The target is a SnoaL-like domain-containing protein from Nocardioides, and the sequence shown may be just one domain of it.

Target: MDDPVVAQLAAYNAHDVDGFVACYAVDAVVTSGDGRSLMTGHAEMRDAYSRLFAHHADVHADVIERLCERDWVVDHERVLTGGETTGYVVAYQVRDGVISRVVILGD

The site spans a helical face including Glu44, Asp47, Ala48, Tyr49, Arg51, Leu52 and His55, strand residues such as Leu38, Met39 and Tyr88, and loops bearing Arg36, Ser37, His56 and Asp107. The binder is a nanobody, numbered sequentially along its chain.

Starting nanobody: QVQLQESGGGLVQPGGSLRLSCAASGTDLSILAMGWYRQAPGKERELVASINARGETEYAESVEGRFTISRDNVKNTLYLQMNSLKPEDTAMYYCRDLLFRSWGQGTQVTVSS

A model of the two together, with the target as the first chain:
């Protein structure tokens, strides 16, 4: 997988749960900026995102700006869900060709 | 569309208790990281309690030992048990999906002697 952050965005916008989850390490951890654990591993990710896509046919993420340094990618995202757009700043750590950590900032 | 609806707020004397409920339609709360926020007049919203899909909980220092977040997977309902209430707990209380950032409408808690 050449760039799992780009690949997961494409899968997200295709509402492809399997393709999305495949971009992440089996034990990937998603936290808030204060370190609170939001989601861990493929099973939790599959459950959360399959329901998001099932309930929101309009969900779509646009990356406004991307910063990269070593094994980190930080995206400023605008995500449409249910007719409304929410801004996110998301940091992704890539190890061994998959995303191993996600930090969701800007809450 | 997913909607979060809080209930259980009200007027209570210092030292009293309330239990807030958050019901969701269109989603399964057992698979989400959820939180209770509060906003007092003139203050910013603060996260007071959270619970993730694995059942791990965290509390703000100001409420630890007095508030308990829990989830009833059968009823698909999130709860906040508030004991030993103080005037400084007066606020609008909101439940929230922490990952996808959906908000409820809020329920008012007023602690007054």
């Amino acid at each position: 997988m050449d760039d799992p952050v780009v690949a997961q965005l494409a899968a997200y916008n295709a509402h492809d749960v399997d393709g999305f989850v495949a971009c992440y390490a089996v034990d990937a951890v998603v936290t808030s900026g204060d370190g609170r654990s939001l989601m861990t591993g493929h099973a939790e990710m599959r459950d959360a995102y399959s329901r998001l896509f099932a309930h929101h046919a309009d969900v779509h993420a646009d990356v406004i700006e991307r910063l990269c340094e070593r094994d980190w990618v930080v995206d400023h995202e605008r995500v449409l869900t249910g007719g409304e757009t929410t801004g996110y700043v998301v940091a992704y750590q890539v190890r061994d060709g998959v995303i191993s950590r996600v930090v969701i900032l800007g809450d | 569309q997913v909607q979060l609806q809080e209930s259980g707020g009200g007027l209570v004397q210092p030292g009293g208790s309330l239990r807030l409920s958050c019901a969701a339609s269109g989603t399964d709360l057992s698979i989400l990281a959820m939180g209770w926020y509060r906003q007092a007049p003139g203050k910013e919203r603060e996260l007071v309690a959270s619970i993730n899909a694995r059942g791990e909980t965290e509390y703000a220092e100001s409420v630890e030992g007095r508030f308990t977040i829990s989830r009833d997977n059968v009823k698909n309902t999130l709860y906040l048990q508030m004991n030993s209430l103080k005037p400084e707990d007066t606020a609008m209380y909101y439940c929230r999906d922490l990952l996808f950032r959906s908000w409820g409408q809020g329920t008012q808690v007023t602690v007054s002697s």

All structures and binding effects here are computed, and none is measured. Each trial mutates the nanobody and is compared with the parent, the best design so far.

## Trial 1

What does E58D do in CDR2, where Glu58 lies against the target's Arg36 and forms a salt bridge?

Result: Predicted binding is essentially unchanged, and the parent stays. The shorter Asp58 loses the packing but keeps the bridge, so the charge probably matters more than the length.

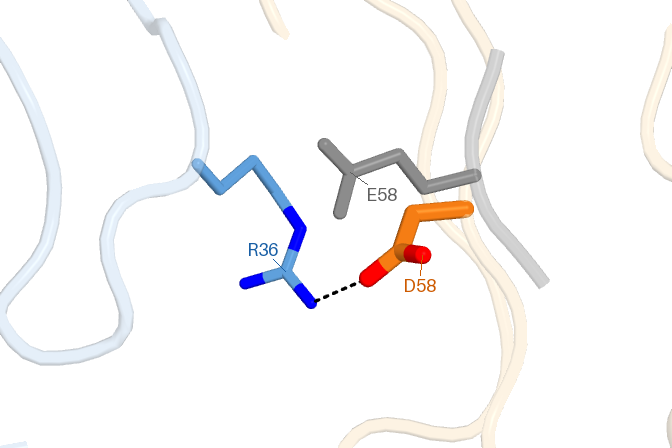
E58D beside the target's Arg36, with the old side chain gray, the new one orange and target residues blue. Only one of the repeated predictions is pictured each time, with dashes for its possible hydrogen bonds; the text counts only contacts that most of the models share.

## Trial 2

What about F100E/R101H in CDR3? Phe100 nestles against the target's Ala48, Tyr49 and Leu52, while Arg101 contacts its Tyr88 and Asp107 and hydrogen-bonds to the backbone of its Leu105 and Gly106.

Result: The pair is predicted to weaken binding greatly, leaving no reliable placement. A carboxylate probably suits the hydrophobic patch poorly, though either mutation could contribute.

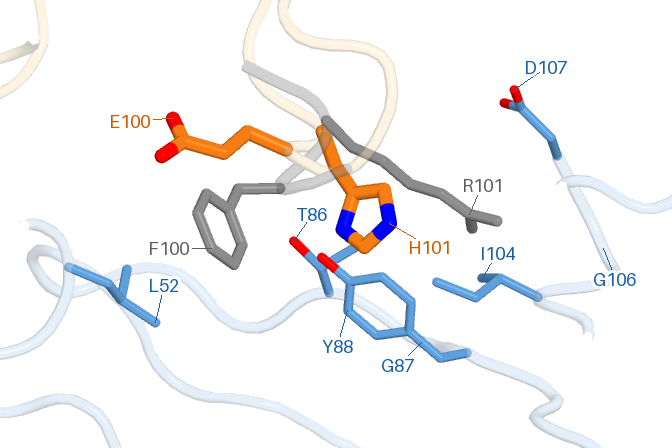
F100E/R101H laid onto the parent's pose, near the target's Leu52, Tyr88 and Asp107.

## Trial 3

How does R54S/E58W fare in CDR2? Arg54 grazes the target's Thr40 and Glu44, and Glu58 pairs with its Arg36.

Result: The modelled interaction gets weaker. Trp58 rests on Arg36 without a salt bridge, and the binder's Ser50 loses its hold on that arginine. These polar losses may outweigh new packing elsewhere.

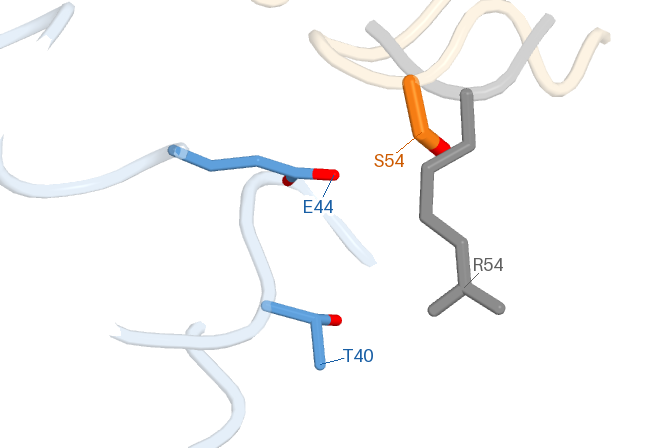
R54S with the target's Thr40 and Glu44.

## Trial 4

What does R54S do alone, given Arg54's light contact with the target's Thr40 and Glu44?

Result: It is expected to reduce affinity. Ser54 still brushes Glu44, so the contacts explain little, but a positive charge near that glutamate may help.

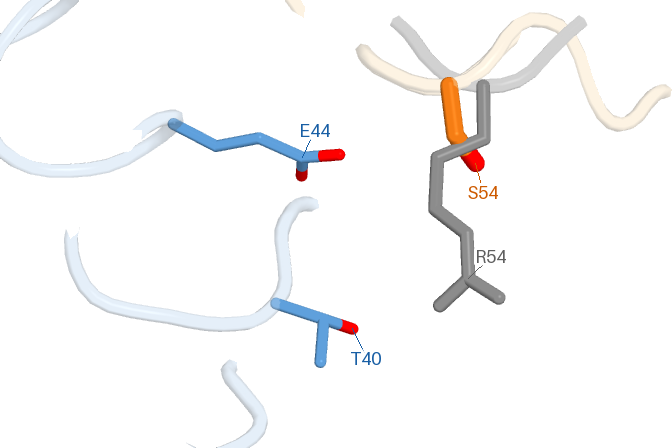
R54S near the target's Thr40 and Glu44.

## Trial 5

What follows from I31V/R101K? CDR1's Ile31 leans on the target's Asp47 and Arg51, and CDR3's Arg101 lies against its Tyr88 and Asp107.

Result: Predicted binding is improved, and this becomes the parent. Val31 adds contact with the target's Ala48, while Lys101 meets its Thr86 and Tyr88 and keeps the Leu105 hydrogen bond. The smaller side chains may fit more closely, but their effects cannot be separated.

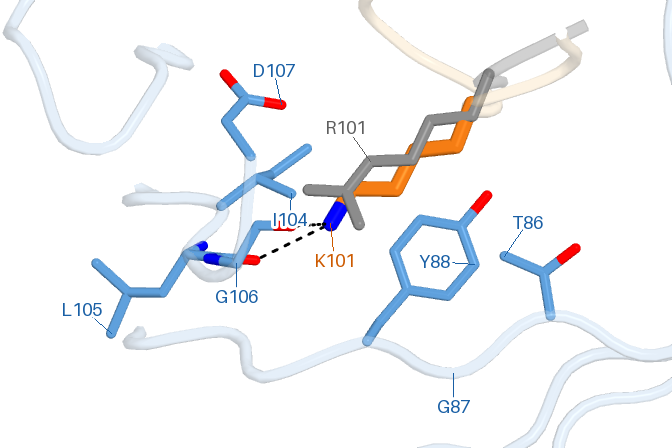
R101K among the target's Thr86, Tyr88, Leu105 and Asp107.

## Trial 6

How does CDR1 respond to G26Y/T27H? Gly26's backbone now hydrogen-bonds to the target's His56, and Thr27 skims its His55.

Result: The variant is expected to be a weaker binder. Tyr26 engages His55 instead, His27 finds no lasting partner, and the binder's Val31 loses the target's Ala48 and Arg51. The added bulk may displace the loop.

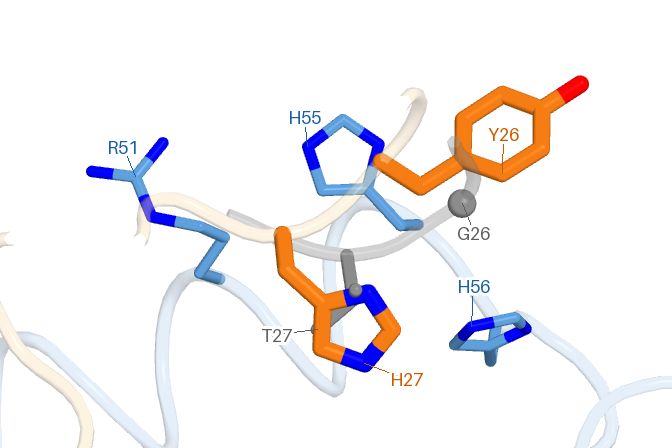
G26Y/T27H near the target's Arg51, His55 and His56.

## Trial 7

What happens with V31Y/R96I/L99F? Val31 sits on the target's helix, while CDR3's Arg96 forms a salt bridge with its Asp107 and Leu99 touches its Met39.

Result: Predicted binding is sharply reduced, and the pose becomes uncertain. The new rings may crowd the interface, but no single cause is isolated.

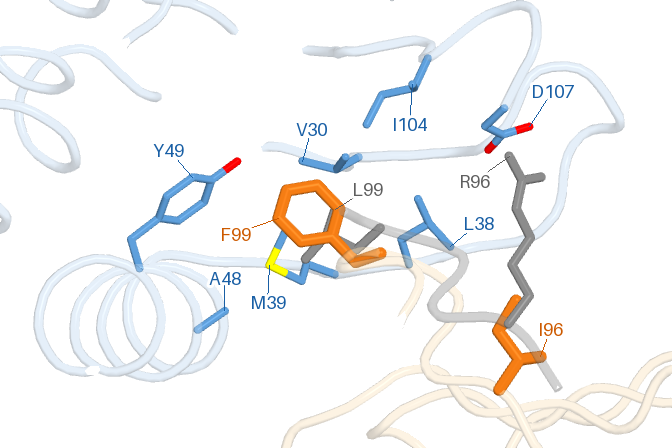
R96I/L99F with the target's Leu38, Met39 and Asp107.

## Trial 8

And S30N/R96D, where CDR1's Ser30 just reaches the target's Arg51 and Arg96 pairs with its Asp107?

Result: The modelled interaction gets far weaker, with no dependable pose. Repulsion between Asp96 and the target's Asp107 is a plausible cause.

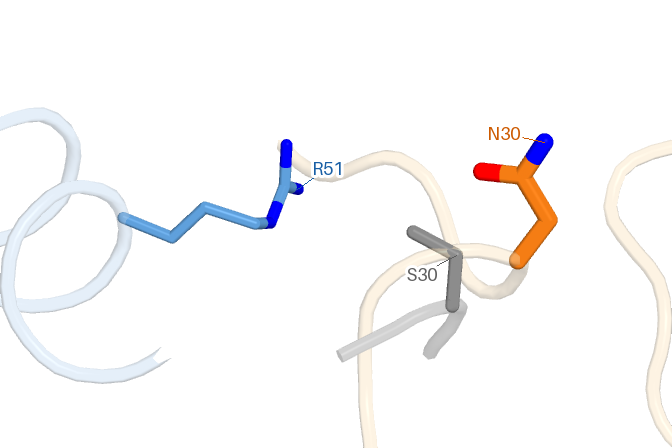
S30N beside the target's Arg51.

## Trial 9

What does S50I/R96D/K101R do? CDR2's Ser50 hydrogen-bonds to the target's Arg36, Arg96 pairs with its Asp107, and Lys101 rests on its Thr86 and Tyr88.

Result: It is expected to reduce affinity severely, and the nanobody cannot be placed with confidence. Sharing Asp96 with trial 8 supports the repulsion idea, though R96D is never tested alone.

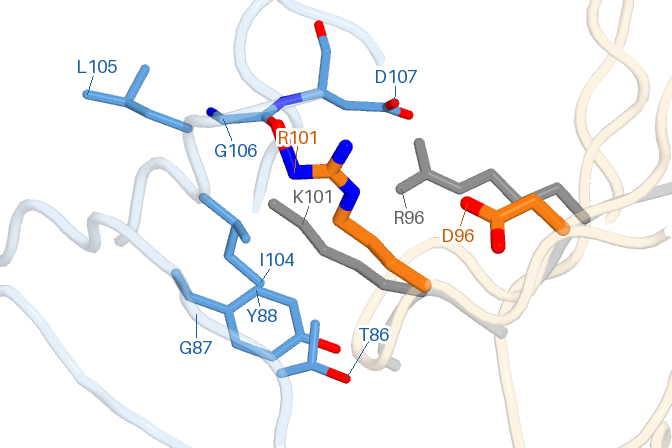
R96D/K101R near the target's Thr86, Tyr88 and Asp107.

## Trial 10

What comes of V31S/R96F, with Val31 against the target's Asp47, Ala48 and Arg51, and Arg96 bridging to its Asp107?

Result: The pair is predicted to weaken binding. Ser31 no longer reaches Arg51, and Phe96 touches Asp107 without a polar bond. Either change could be responsible.

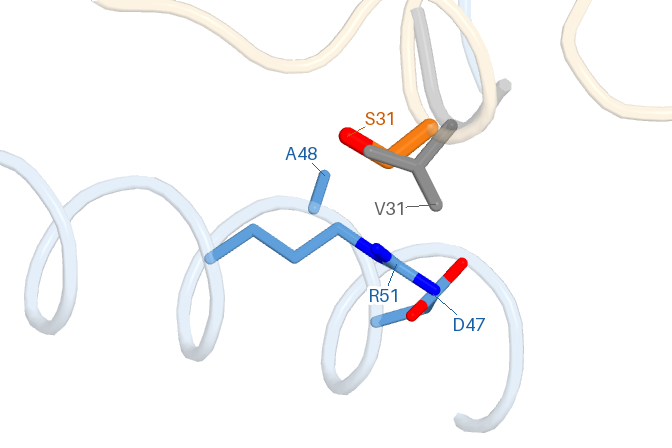
V31S against the target's Asp47, Ala48 and Arg51.

## Trial 11

How does R96H fare alone, replacing the arginine paired with the target's Asp107?

Result: It is expected to enhance affinity and becomes the parent. His96 makes no consistent target contact, but the binder's Asn52 regains a hydrogen bond to the target's Ser37 backbone, lost in trial 5. The salt bridge appears dispensable, and the compact side chain may let the nanobody settle better.

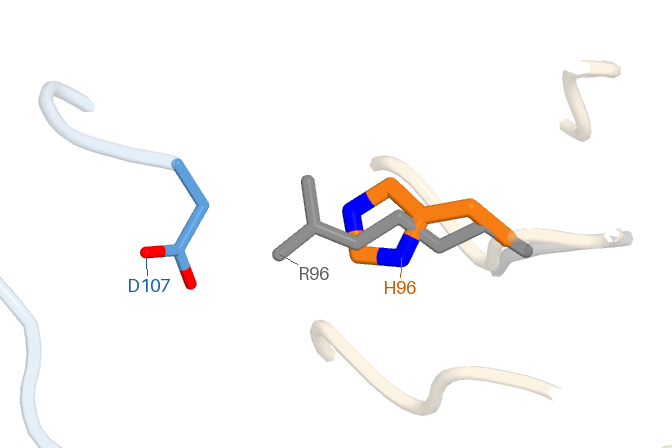
R96H with the target's Asp107.

## Trial 12

What about S50Y/E58D/L99I? Ser50 and Glu58 both engage the target's Arg36, and Leu99 touches its Met39.

Result: The modelled interaction gets stronger, making this the parent. Tyr50 lies against Arg36 and hydrogen-bonds to the target's Ser37 backbone, Asp58 keeps the salt bridge, and Ile99 contacts both Leu38 and Met39 of the target. E58D alone was neutral, so the gain probably involves the other mutations or the combination.

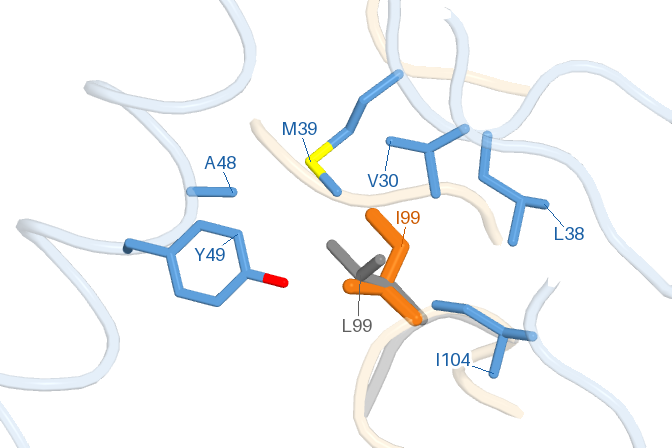
L99I among the target's Leu38, Met39 and Tyr49.

## Trial 13

What does G26A/T27Q/L98F do? Gly26 bonds to the target's His56, Thr27 grazes its His55, and CDR3's Leu98 rests on its Leu38.

Result: Predicted binding is greatly reduced. All the new residues keep these partners, so the contacts leave the drop unexplained. Lost glycine flexibility or crowding by Phe98 are possibilities.

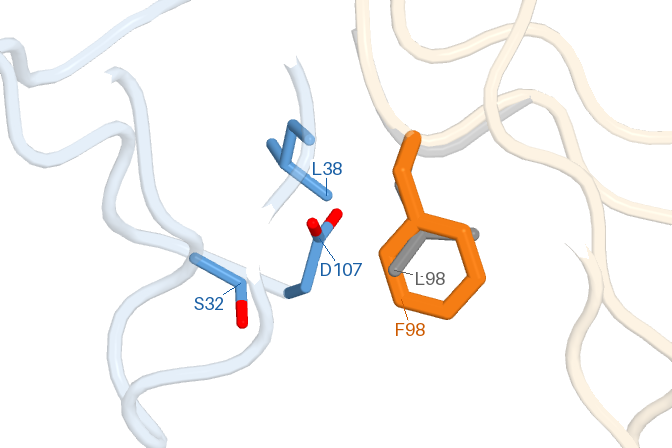
L98F near the target's Ser32, Leu38 and Asp107.

## Trial 14

How does T27D/N52P/D58L fare? Thr27 brushes the target's His55, CDR2's Asn52 bonds to its Ser37 backbone, and Asp58 pairs with its Arg36.

Result: The variant is expected to be a much weaker binder, without a trustworthy pose. Proline cannot donate a hydrogen bond and leucine cannot form a salt bridge, which probably loosens CDR2's grip.

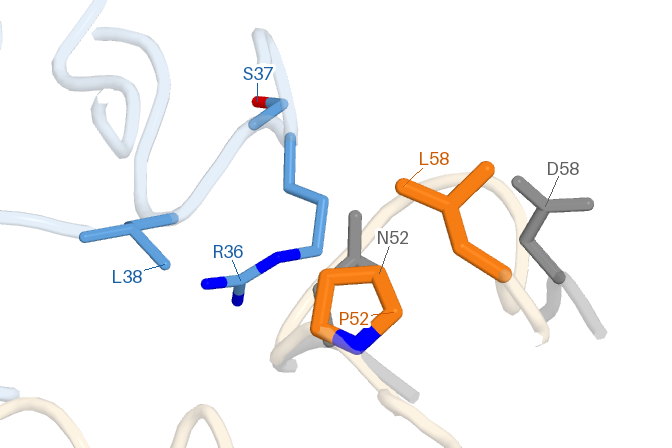
N52P/D58L beside the target's Arg36, Ser37 and Leu38.

## Trial 15

What happens with V31T/H96R/I99L? Val31 contacts the target's helix, His96 in this parent hydrogen-bonds to its Asp107, and Ile99 spans its Leu38 and Met39.

Result: The set is predicted to weaken binding greatly. Thr31 keeps valine's partners and Arg96 restores the salt bridge, but Leu99 misses Leu38 and the binder's Asn52 again loses the target's Ser37. This fits a preference for His96 and Ile99, although the polar Thr31 may also cost something.

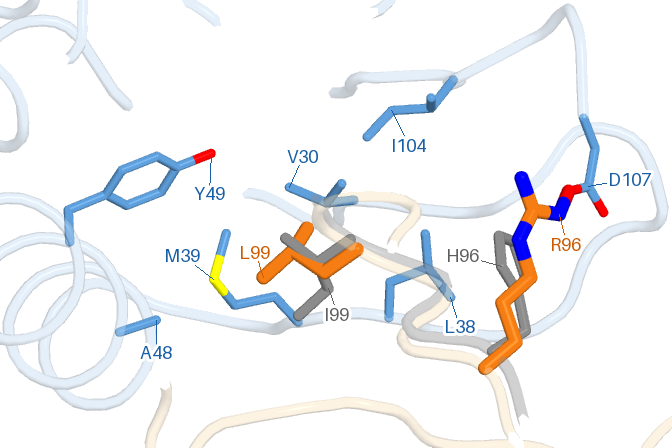
H96R/I99L with the target's Leu38, Met39 and Asp107.

## Trial 16

And R54Y/F100Y? Arg54 now forms a salt bridge with the target's Glu44 and hydrogen-bonds to its Ser37 and Thr40. Phe100 occupies the target's Ala48, Tyr49 and Leu52 patch.

Result: Predicted binding falls steeply, and no convincing pose emerges. Tyr54 lacks the charge that serine also removed, and Tyr100 may bury an unsatisfied hydroxyl.

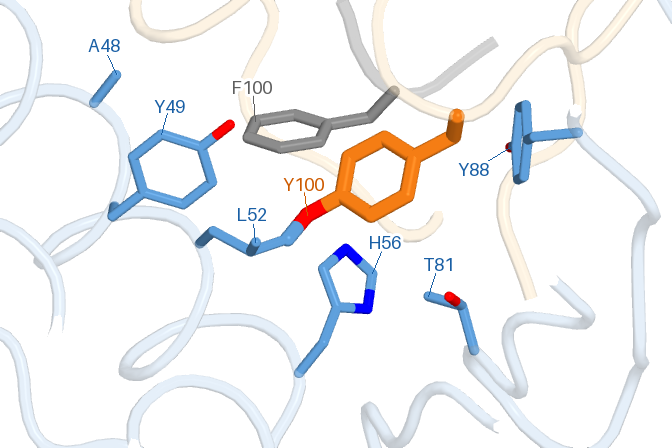
F100Y among the target's Ala48, Tyr49, Leu52 and Tyr88.

## Trial 17

What follows from G26Q/D28N/Y50Q? Gly26 bonds to the target's His56, CDR1's Asp28 pairs with its Arg51, and Tyr50 engages its Arg36 and Ser37.

Result: The modelled interaction gets much weaker. Gln26 keeps the backbone bond, but Asn28 forfeits the salt bridge, and Gln50 and Arg54 both lose hydrogen bonds to the target's Ser37. New contacts with its Leu38 and Met39 apparently cannot compensate.

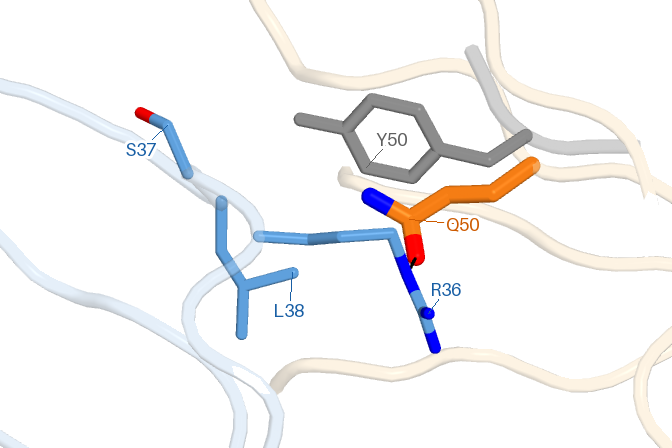
Y50Q beside the target's Arg36, Ser37 and Leu38.

## The resulting design

The best design comes from trial 12 and carries I31V/S50Y/E58D/R96H/L99I/R101K. It is expected to be a far stronger binder than the starting nanobody, and its interface is modelled with confidence.

Final nanobody: QVQLQESGGGLVQPGGSLRLSCAASGTDLSVLAMGWYRQAPGKERELVAYINARGETDYAESVEGRFTISRDNVKNTLYLQMNSLKPEDTAMYYCHDLIFKSWGQGTQVTVSS

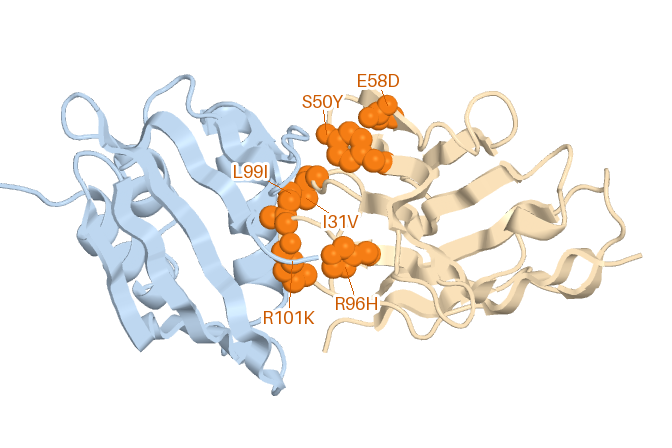
The final complex, with the target pale blue, the binder pale orange and the changed side chains as orange spheres.

## What does this target want?

The predictions favor a hydrophobic center: the binder's Phe100 against the target's Ala48, Tyr49 and Leu52, Leu98 and Ile99 over its Leu38 and Met39, and a compact Val31 on its helix.

Around that center, they favor complementary charges: the binder's Asp28 for the target's Arg51, an acid at 58 for its Arg36, and Arg54 for its Glu44. The binder's Tyr50 and Asn52 hydrogen-bond to the target's Ser37 backbone. Near the target's Asp107, His96 is preferred to arginine, with Lys101 supplying the salt bridge in the final model.

The predictions argue against removing Arg54. They also disfavor an acid at binder position 96, a charged or polar group at 100, larger rings at 31, 98 or 99, and replacing Gly26, though these cautions rest on combined mutations and are less certain.